# Nanobody design against a DUF1854 domain-containing protein

The target was a DUF1854 domain-containing protein from Candidatus Firestonebacteria.

Target sequence: MNILDPKKIKIEKDLKGSLVLNAGDGKKYQRVSFILLFPFTDTENYISAVIKNGAEYNEIGIIEHIKDLPGKIRGFVKEDLKLRYFVPEIRDIRSIATKYWFHEFDVITDRGEKKFYLRNVREGVRFKTDSSIVITDMEKNRYKIPDYRRLSSKARTELDRILL

Starting nanobody, numbered sequentially like the target: QVQLVESGGGLVQAGGSLRLSCAASGSSISKYLMGWYRQAPGKQREVVATSLSESFTAYADSVKGRFTISRDNDKNTVDLQMNNLKPEDTADYYCRALELDGIYGGGDYWGQGTQVTVSS

Computed backbone of the complex, before any changes:
Amino acid sequence: MNILDPKKIKIEKDLKGSLVLNAGDGKKYQRVSFILLFPFTDTENYISAVIKNGAEYNEIGIIEHIKDLPGKIRGFVKEDLKLRYFVPEIRDIRSIATKYWFHEFDVITDRGEKKFYLRNVREGVRFKTDSSIVITDMEKNRYKIPDYRRLSSKARTELDRILL
Amino acid sequence: QVQLVESGGGLVQAGGSLRLSCAASGSSISKYLMGWYRQAPGKQREVVATSLSESFTAYADSVKGRFTISRDNDKNTVDLQMNNLKPEDTADYYCRALELDGIYGGGDYWGQGTQVTVSS
């Protein structure tokens, strides 16, 4: 298991906003992602730095403690973790209305009320499991429904009507 | 989606060893953060160990040095070798697969569990 030295790590963003890591080993790693090994109980320790190749990960090393990173570098890691683990969760669907070429979703999330728009439901609403859904709106914002079966009957009816 | 079946639980004397096995089907474990969790009577379920890969593993402090998680992507299994068992290790043990490719609330799958009892 390769433990990264927090004093030797350099992180920067490339032109497309992806993270580039210099691990202090003379190599630069492109399009790096960070994965929590204890995602529900420990968001600050045992953070894996990886490169994603399709469905698999190429391993770079582990950050034992995020607090040991310099502030700017810690900020890049925290931002990537937030994107990966914290996406607005849809708690209720108040309505889904068809407006010409768009579907308007009016939802309640764990971060407040939100209205967003989809053009193509088949492309924008994706089942991740039998019951887990991710919705990507026209502006590429993402929303999650962790368990479709736990939505209210009203919300399920709204969603079923457009999914056929 | 993945289905998980645990095996290897049982009754063992303190100081003894057991090996739990989690057989996965329906999807490759290479796509998941695999883990072993346990729940003792009257307590909340807690993480024991996780594995992102053969070498990227982490352990709860209470089991470090005694337990080893290992995965075999070819056999699609995740094992937990438990050594120097103590009565406080008595619990139901559960295998978990957490989908990370879906990153925004992806799949989260549990096995049915296997009972481990450590007698003094």

All structures and binding changes here are computational predictions, not experimental observations.

## The CDR loops and target Phe40

Trial 1 mutated binder leucine 52 to valine and glycine 106 to glutamine, and predicted affinity fell. Leu52, in CDR2, had rested against target Ile35, while Gly106, in CDR3, had no steady partner. The variant could not be placed reliably on the target. Valine may have been too short, or losing glycine may have constrained CDR3. The starting design remained the parent sequence, the best so far and the base for the next trial.

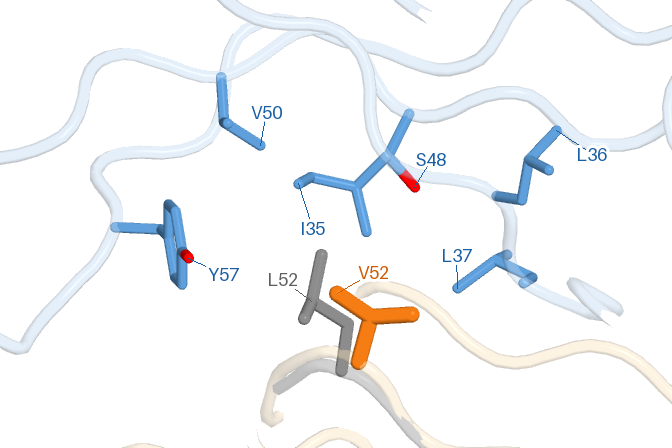
Leucine 52 to valine, overlaid on the earlier pose near target Ile35 and Leu37, with the old side chain gray, the new one orange and target residues blue. Throughout, dashed lines are the polar contacts of just the one model drawn; some don't hold up in repeat predictions, and the text doesn't count them.

Trial 2 changed tyrosine 59 to alanine in CDR2 and arginine 96 to tyrosine in CDR3. Predicted binding was about the same. Position 59 only grazed target Phe38 in either form, and Tyr96 lay against target Phe40 as arginine had. Binder Tyr37 also reached Phe40, and binder Gly105 formed a backbone hydrogen bond with target Arg84, but binder Ala58 left target Tyr46. Neither mutation was kept.

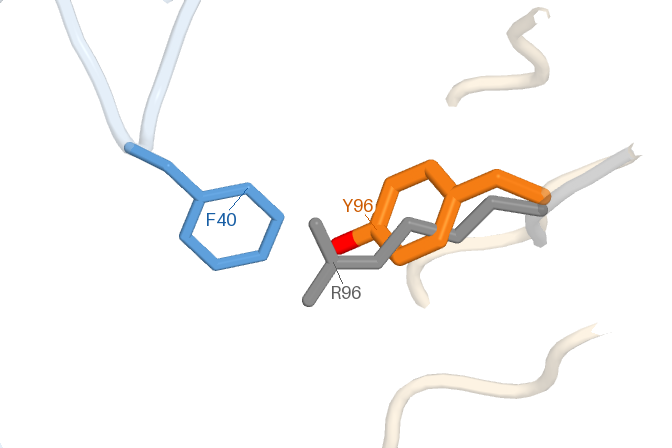
Arginine 96 to tyrosine beside target Phe40.

In trial 3, lysine 31 to serine in CDR1 left predicted affinity essentially unchanged. Lysine had leaned on target Ala55, which the shorter serine hardly reached, so this contact appeared to matter little. The parent sequence stayed.

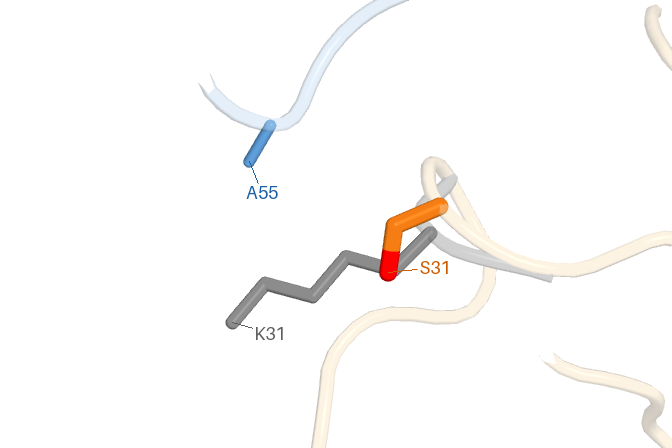
Lysine 31 to serine beside target Ala55.

Trial 4 combined serine 55 to methionine in CDR2 with arginine 96 to valine, a pair computed to be roughly neutral. Methionine gave up serine's hydrogen bond to target Glu59 and only brushed target Met1, while valine lost hold of target Phe40. The pose shifted, and binder Leu52 left target Ile35. The contacts did not explain why these losses cost so little. The pair was dropped.

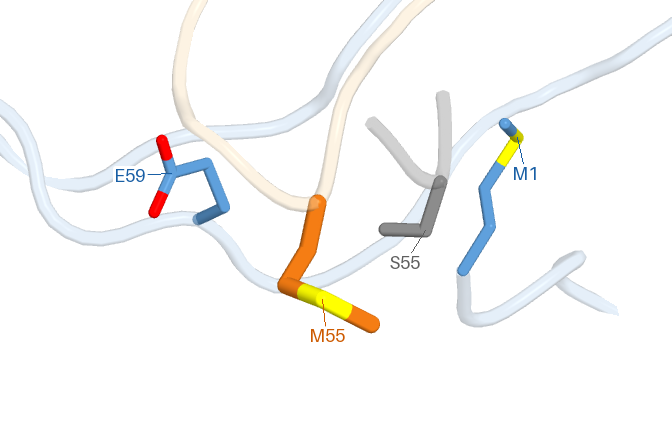
Serine 55 to methionine near target Met1 and Glu59.

Trial 5 mutated tyrosine 59 to leucine and, in CDR3, tyrosine 104 to leucine. Predicted binding was stronger. Position 59 still only skimmed target Phe38, but position 104 moved from target Arg142 to Val87. Binder Ile103 gained contacts with target Phe40 and Tyr85, while binder Leu98 lost target Pro39. CDR3 may have settled better against this nonpolar surface, though neither mutation was tested alone. Both entered the parent sequence.

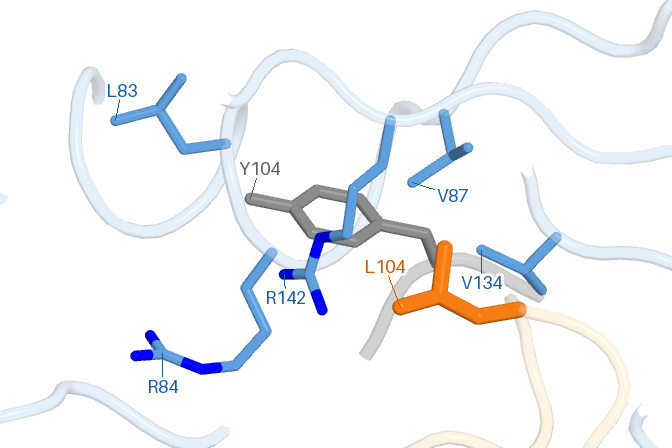
Tyrosine 104 to leucine near target Val87 and Arg142.

## CDR2 and the target's strands

Trial 6, phenylalanine 56 to leucine in CDR2, was computed to be favorable. Leucine kept the ring's contacts with target Glu59, Gly61 and Ile62 and gave up Ser48, while binder Leu52 gained target Tyr57. The smaller hydrophobic side chain probably let the loop sit more comfortably on the strands. It was carried forward.

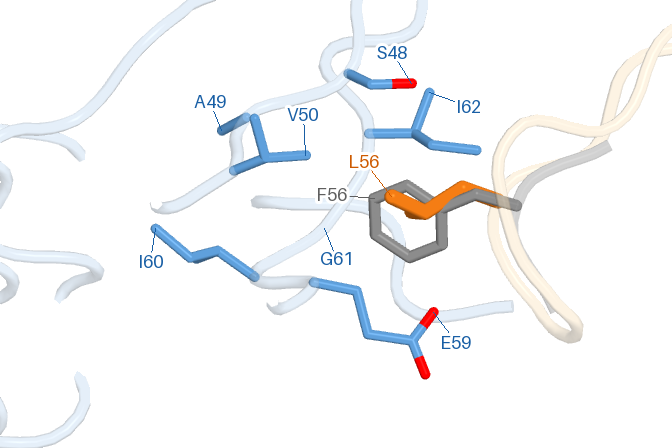
Phenylalanine 56 to leucine near target Ser48, Glu59, Gly61 and Ile62.

Predicted affinity rose in trial 7, which changed leucine 52 to methionine and serine 53 to leucine. Met52 kept target Ile35 and exchanged Tyr57 for Leu37. Leu53 traded serine's hydrogen bond to target Glu59 for packing against Val50, Tyr57 and Glu59, and the backbone of binder Glu54 now bonded to Glu59. Binder Ser55 and Ile103 reached target Met1 and Arg84, respectively, while binder Leu100 left Ile35. Covering more nonpolar surface while still pairing with Glu59 plausibly helped, although credit could not be divided. Both mutations were kept.

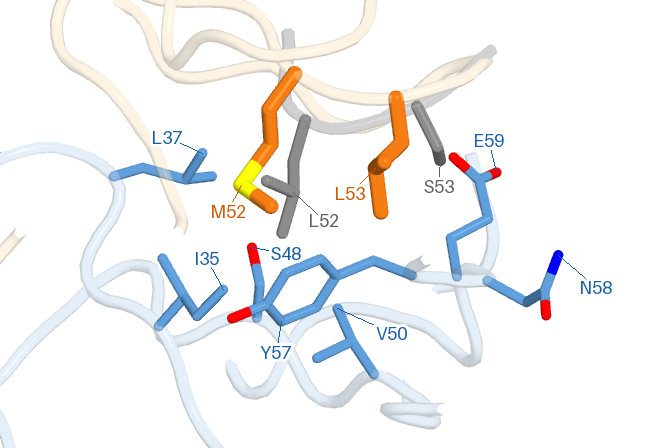
Leucine 52 to methionine and serine 53 to leucine near target Ile35, Leu37, Val50, Tyr57 and Glu59.

Trial 8 mutated leucine 56 to tyrosine and, in CDR3, leucine 100 to aspartate. Predicted binding was much weaker, and no dependable pose emerged. Leu56 had covered target Glu59, Gly61 and Ile62, and Leu100 had met target Tyr57. Tyrosine may have crowded a site where leucine had already outperformed phenylalanine, and aspartate put a charge in place of a hydrophobic contact. Either could have been responsible, and both were discarded.

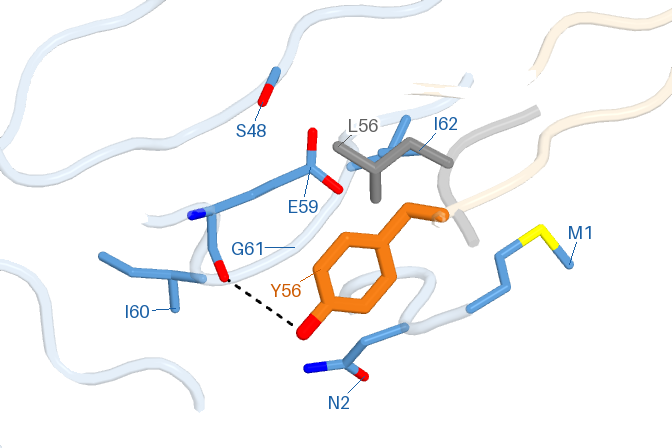
Leucine 56 to tyrosine near target Glu59, Gly61 and Ile62.

## The surface around target Leu37

Trial 9 paired leucine 33 to glutamine in CDR1 with threonine 50 to lysine in CDR2, and was computed to be strongly unfavorable. Leu33 had rested on target Leu37 and Pro39. Thr50 had hydrogen-bonded to the Leu37 backbone and nestled against Leu37 and Phe38. The variant's placement was uncertain, but this hydrophobic patch probably suited a polar amide or a long, charged side chain poorly. The parent sequence was retained.

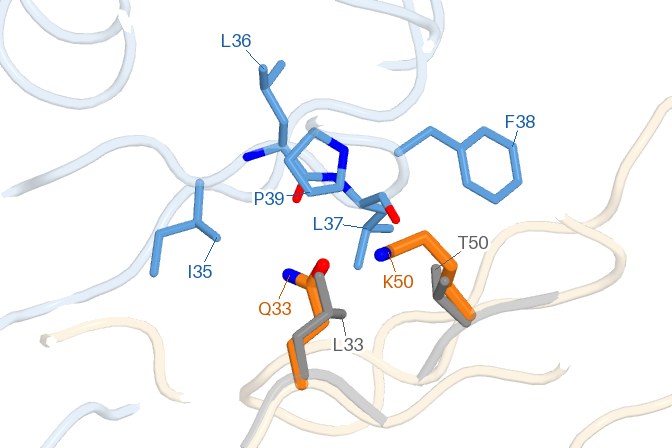
Leucine 33 to glutamine and threonine 50 to lysine, overlaid on the earlier pose near target Leu37, Phe38 and Pro39.

Trial 10 changed serine 30 to asparagine in CDR1 and returned methionine 52 to leucine. Predicted affinity rose. Neither residue at position 30 had a steady partner, and Leu52 touched target Ile35 and Leu37 as methionine had. Binder Ser55 and Ile103 lost their contacts with target Met1 and Arg84. The contacts did not account for the gain, but both mutations joined the parent sequence.

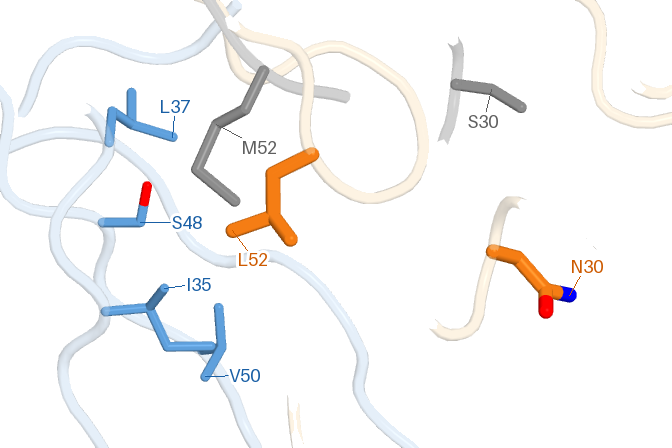
Methionine 52 to leucine, shown with serine 30 to asparagine, near target Ile35 and Leu37.

With leucine 52 to phenylalanine alone, in trial 11, predicted binding was weaker. The ring kept target Ile35 and reached Val50 and Tyr57, but lost Leu37. Binder Lys64 and Leu100 also gained packing against target Tyr46 and Ile35, respectively. Shape seemed to matter more here than added contact, and leucine stayed.

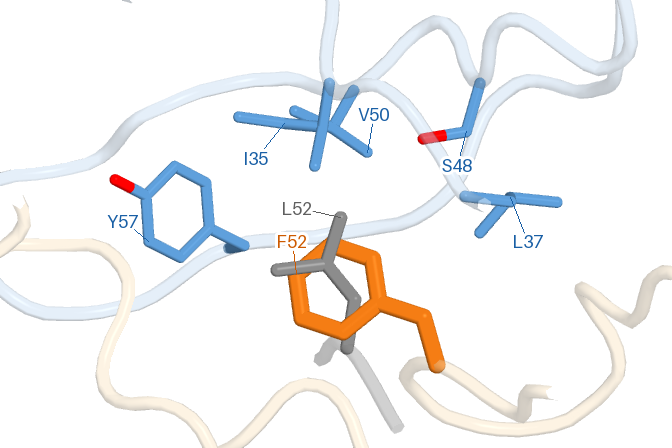
Leucine 52 to phenylalanine among target Ile35, Leu37, Val50 and Tyr57.

## CDR3 and the flanks of CDR2

Trial 12 mutated leucine 104 to lysine and glycine 105 to methionine, with little change in predicted affinity. Leu104 had by then come to lie against target Phe40 and Tyr85, and Gly105 grazed target Lys128, Val134 and Lys144. Neither replacement made a lasting contact, suggesting that this stretch of CDR3 was not essential. Neither was adopted.

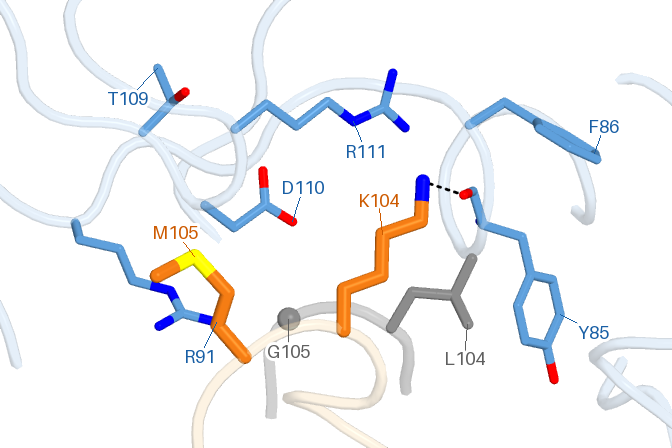
Leucine 104 to lysine and glycine 105 to methionine near target Tyr85, Phe86 and Asp110.

In trial 13, threonine 50 to leucine and serine-derived leucine 53 to asparagine made predicted affinity fall sharply, leaving no reliable pose. Leucine could not reproduce threonine's side-chain hydrogen bond to the target Leu37 backbone. Asparagine was a polar substitute for a residue that had spread across target Val50, Tyr57, Asn58 and Glu59. Either loss may have unseated CDR2, and both mutations were rejected.

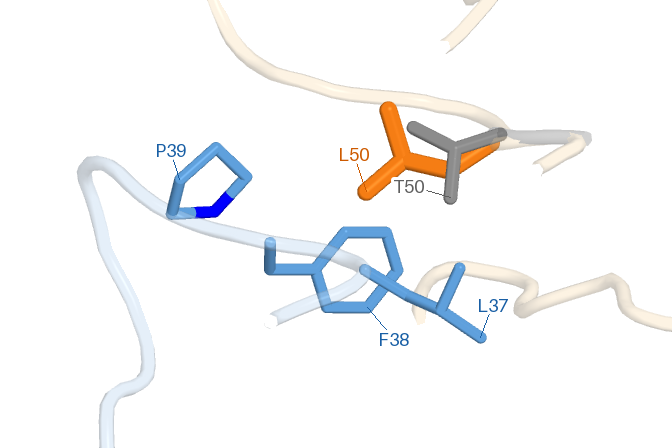
Threonine 50 to leucine, overlaid on the earlier pose near target Leu37, Phe38 and Pro39.

Trial 14 changed alanine 58 to glutamate in CDR2 and leucine 100 to phenylalanine. Predicted binding was far weaker, again without a trustworthy pose. Ala58 had fitted against target Leu37, Phe38 and Tyr46, where a larger, charged residue would probably be hard to bury. Phenylalanine may also have disturbed the contact between binder position 100 and target Tyr57. The parent sequence was unchanged.

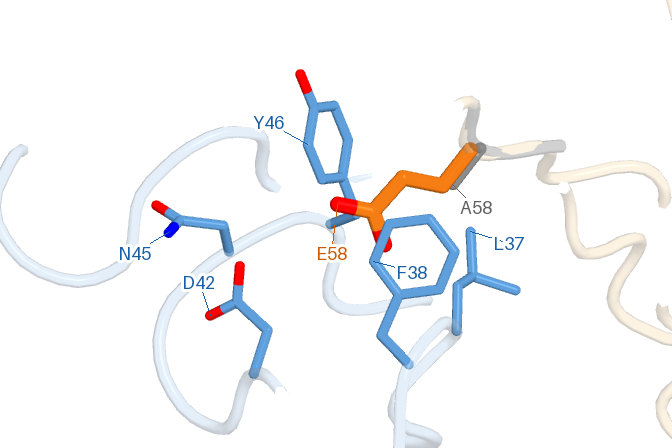
Alanine 58 to glutamate, overlaid on the earlier pose near target Leu37, Phe38 and Tyr46.

Trial 15, threonine 57 to tyrosine in CDR2 with glycine 105 to tyrosine, was computed to be about neutral. Both positions had made only glancing contacts. Binder Tyr57 now lay against target Met1, binder Tyr105 met target Lys128 and Val134, and binder Leu100 regained target Ile35. The extra packing apparently added little, and the pair was not kept.

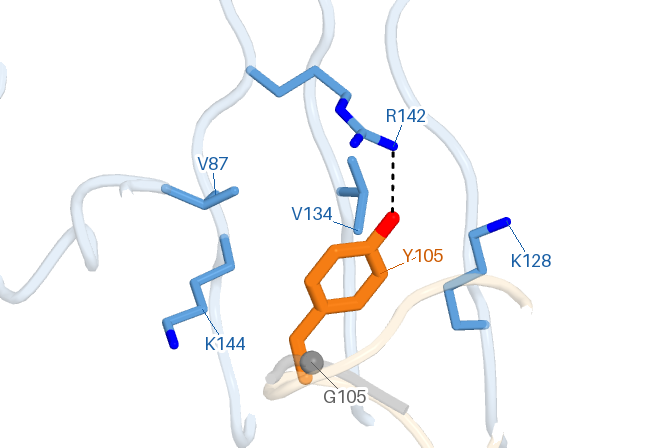
Glycine 105 to tyrosine near target Lys128 and Val134.

Trial 16 mutated glycine 105 to arginine and tyrosine 109 to phenylalanine, both in CDR3. Predicted affinity held about level. Arginine left glycine's faint contacts and only brushed target Asp110, while position 109 had no steady partner in either form. Both seemed peripheral, and the parent sequence stayed.

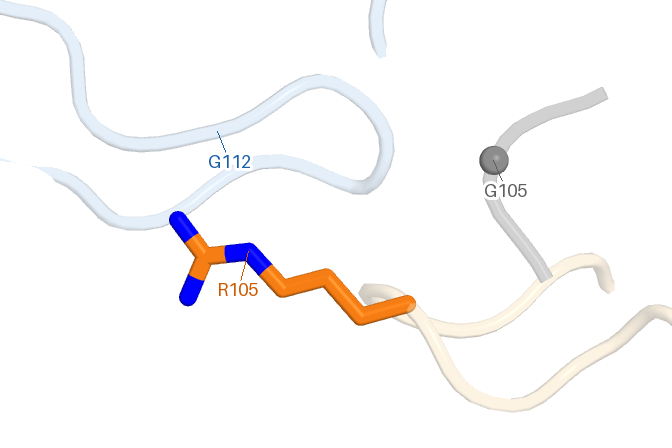
Glycine 105 to arginine near target Gly112.

## The interface as a whole

The best design came from trial 10. It carried serine 30 to asparagine, serine 53 to leucine, phenylalanine 56 to leucine, tyrosine 59 to leucine and tyrosine 104 to leucine. Its predicted binding was far stronger than the starting design's, with a confidently modelled interface.

Final sequence: QVQLVESGGGLVQAGGSLRLSCAASGSSINKYLMGWYRQAPGKQREVVATSLLESLTALADSVKGRFTISRDNDKNTVDLQMNNLKPEDTADYYCRALELDGILGGGDYWGQGTQVTVSS

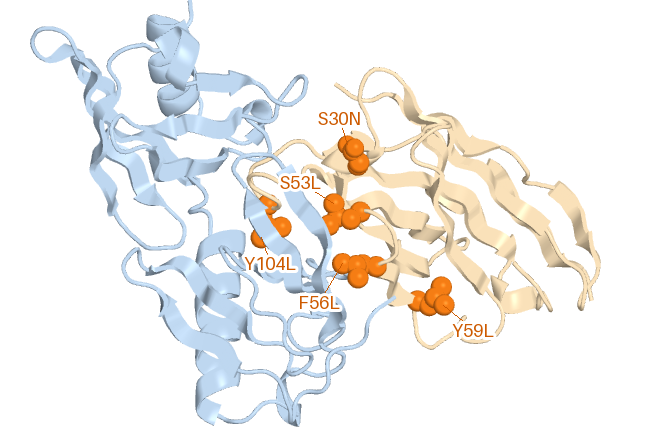
The final complex, with the target pale blue, the binder pale orange and side chains that differ from the start as orange spheres.

The predictions favored an interface centered on CDR2, with medium-sized aliphatic side chains against the target's strands: binder Leu52 on Ile35 and Leu37, Leu53 across Val50 and Tyr57, and Leu56 over Gly61 and Ile62. Hydrogen bonds from binder Glu54 and Ser55 engaged target Glu59. Around target Leu37, Phe38 and Pro39, they favored keeping hydrophobic Leu33, small Ala58 and hydrogen-bonding Thr50, supported by framework Val47 and Lys64. CDR3 covered target Phe40 and Tyr85 and placed Leu100 on target Tyr57, but tolerated changes at binder positions 96, 104, 105 and 109.

The clearest things to avoid were phenylalanines at binder positions 52 and 56, each tested alone against leucine. Polar or charged replacements at 33, 53, 58 and 100, and replacing Thr50, also looked risky in the predictions, although those warnings came from paired mutations.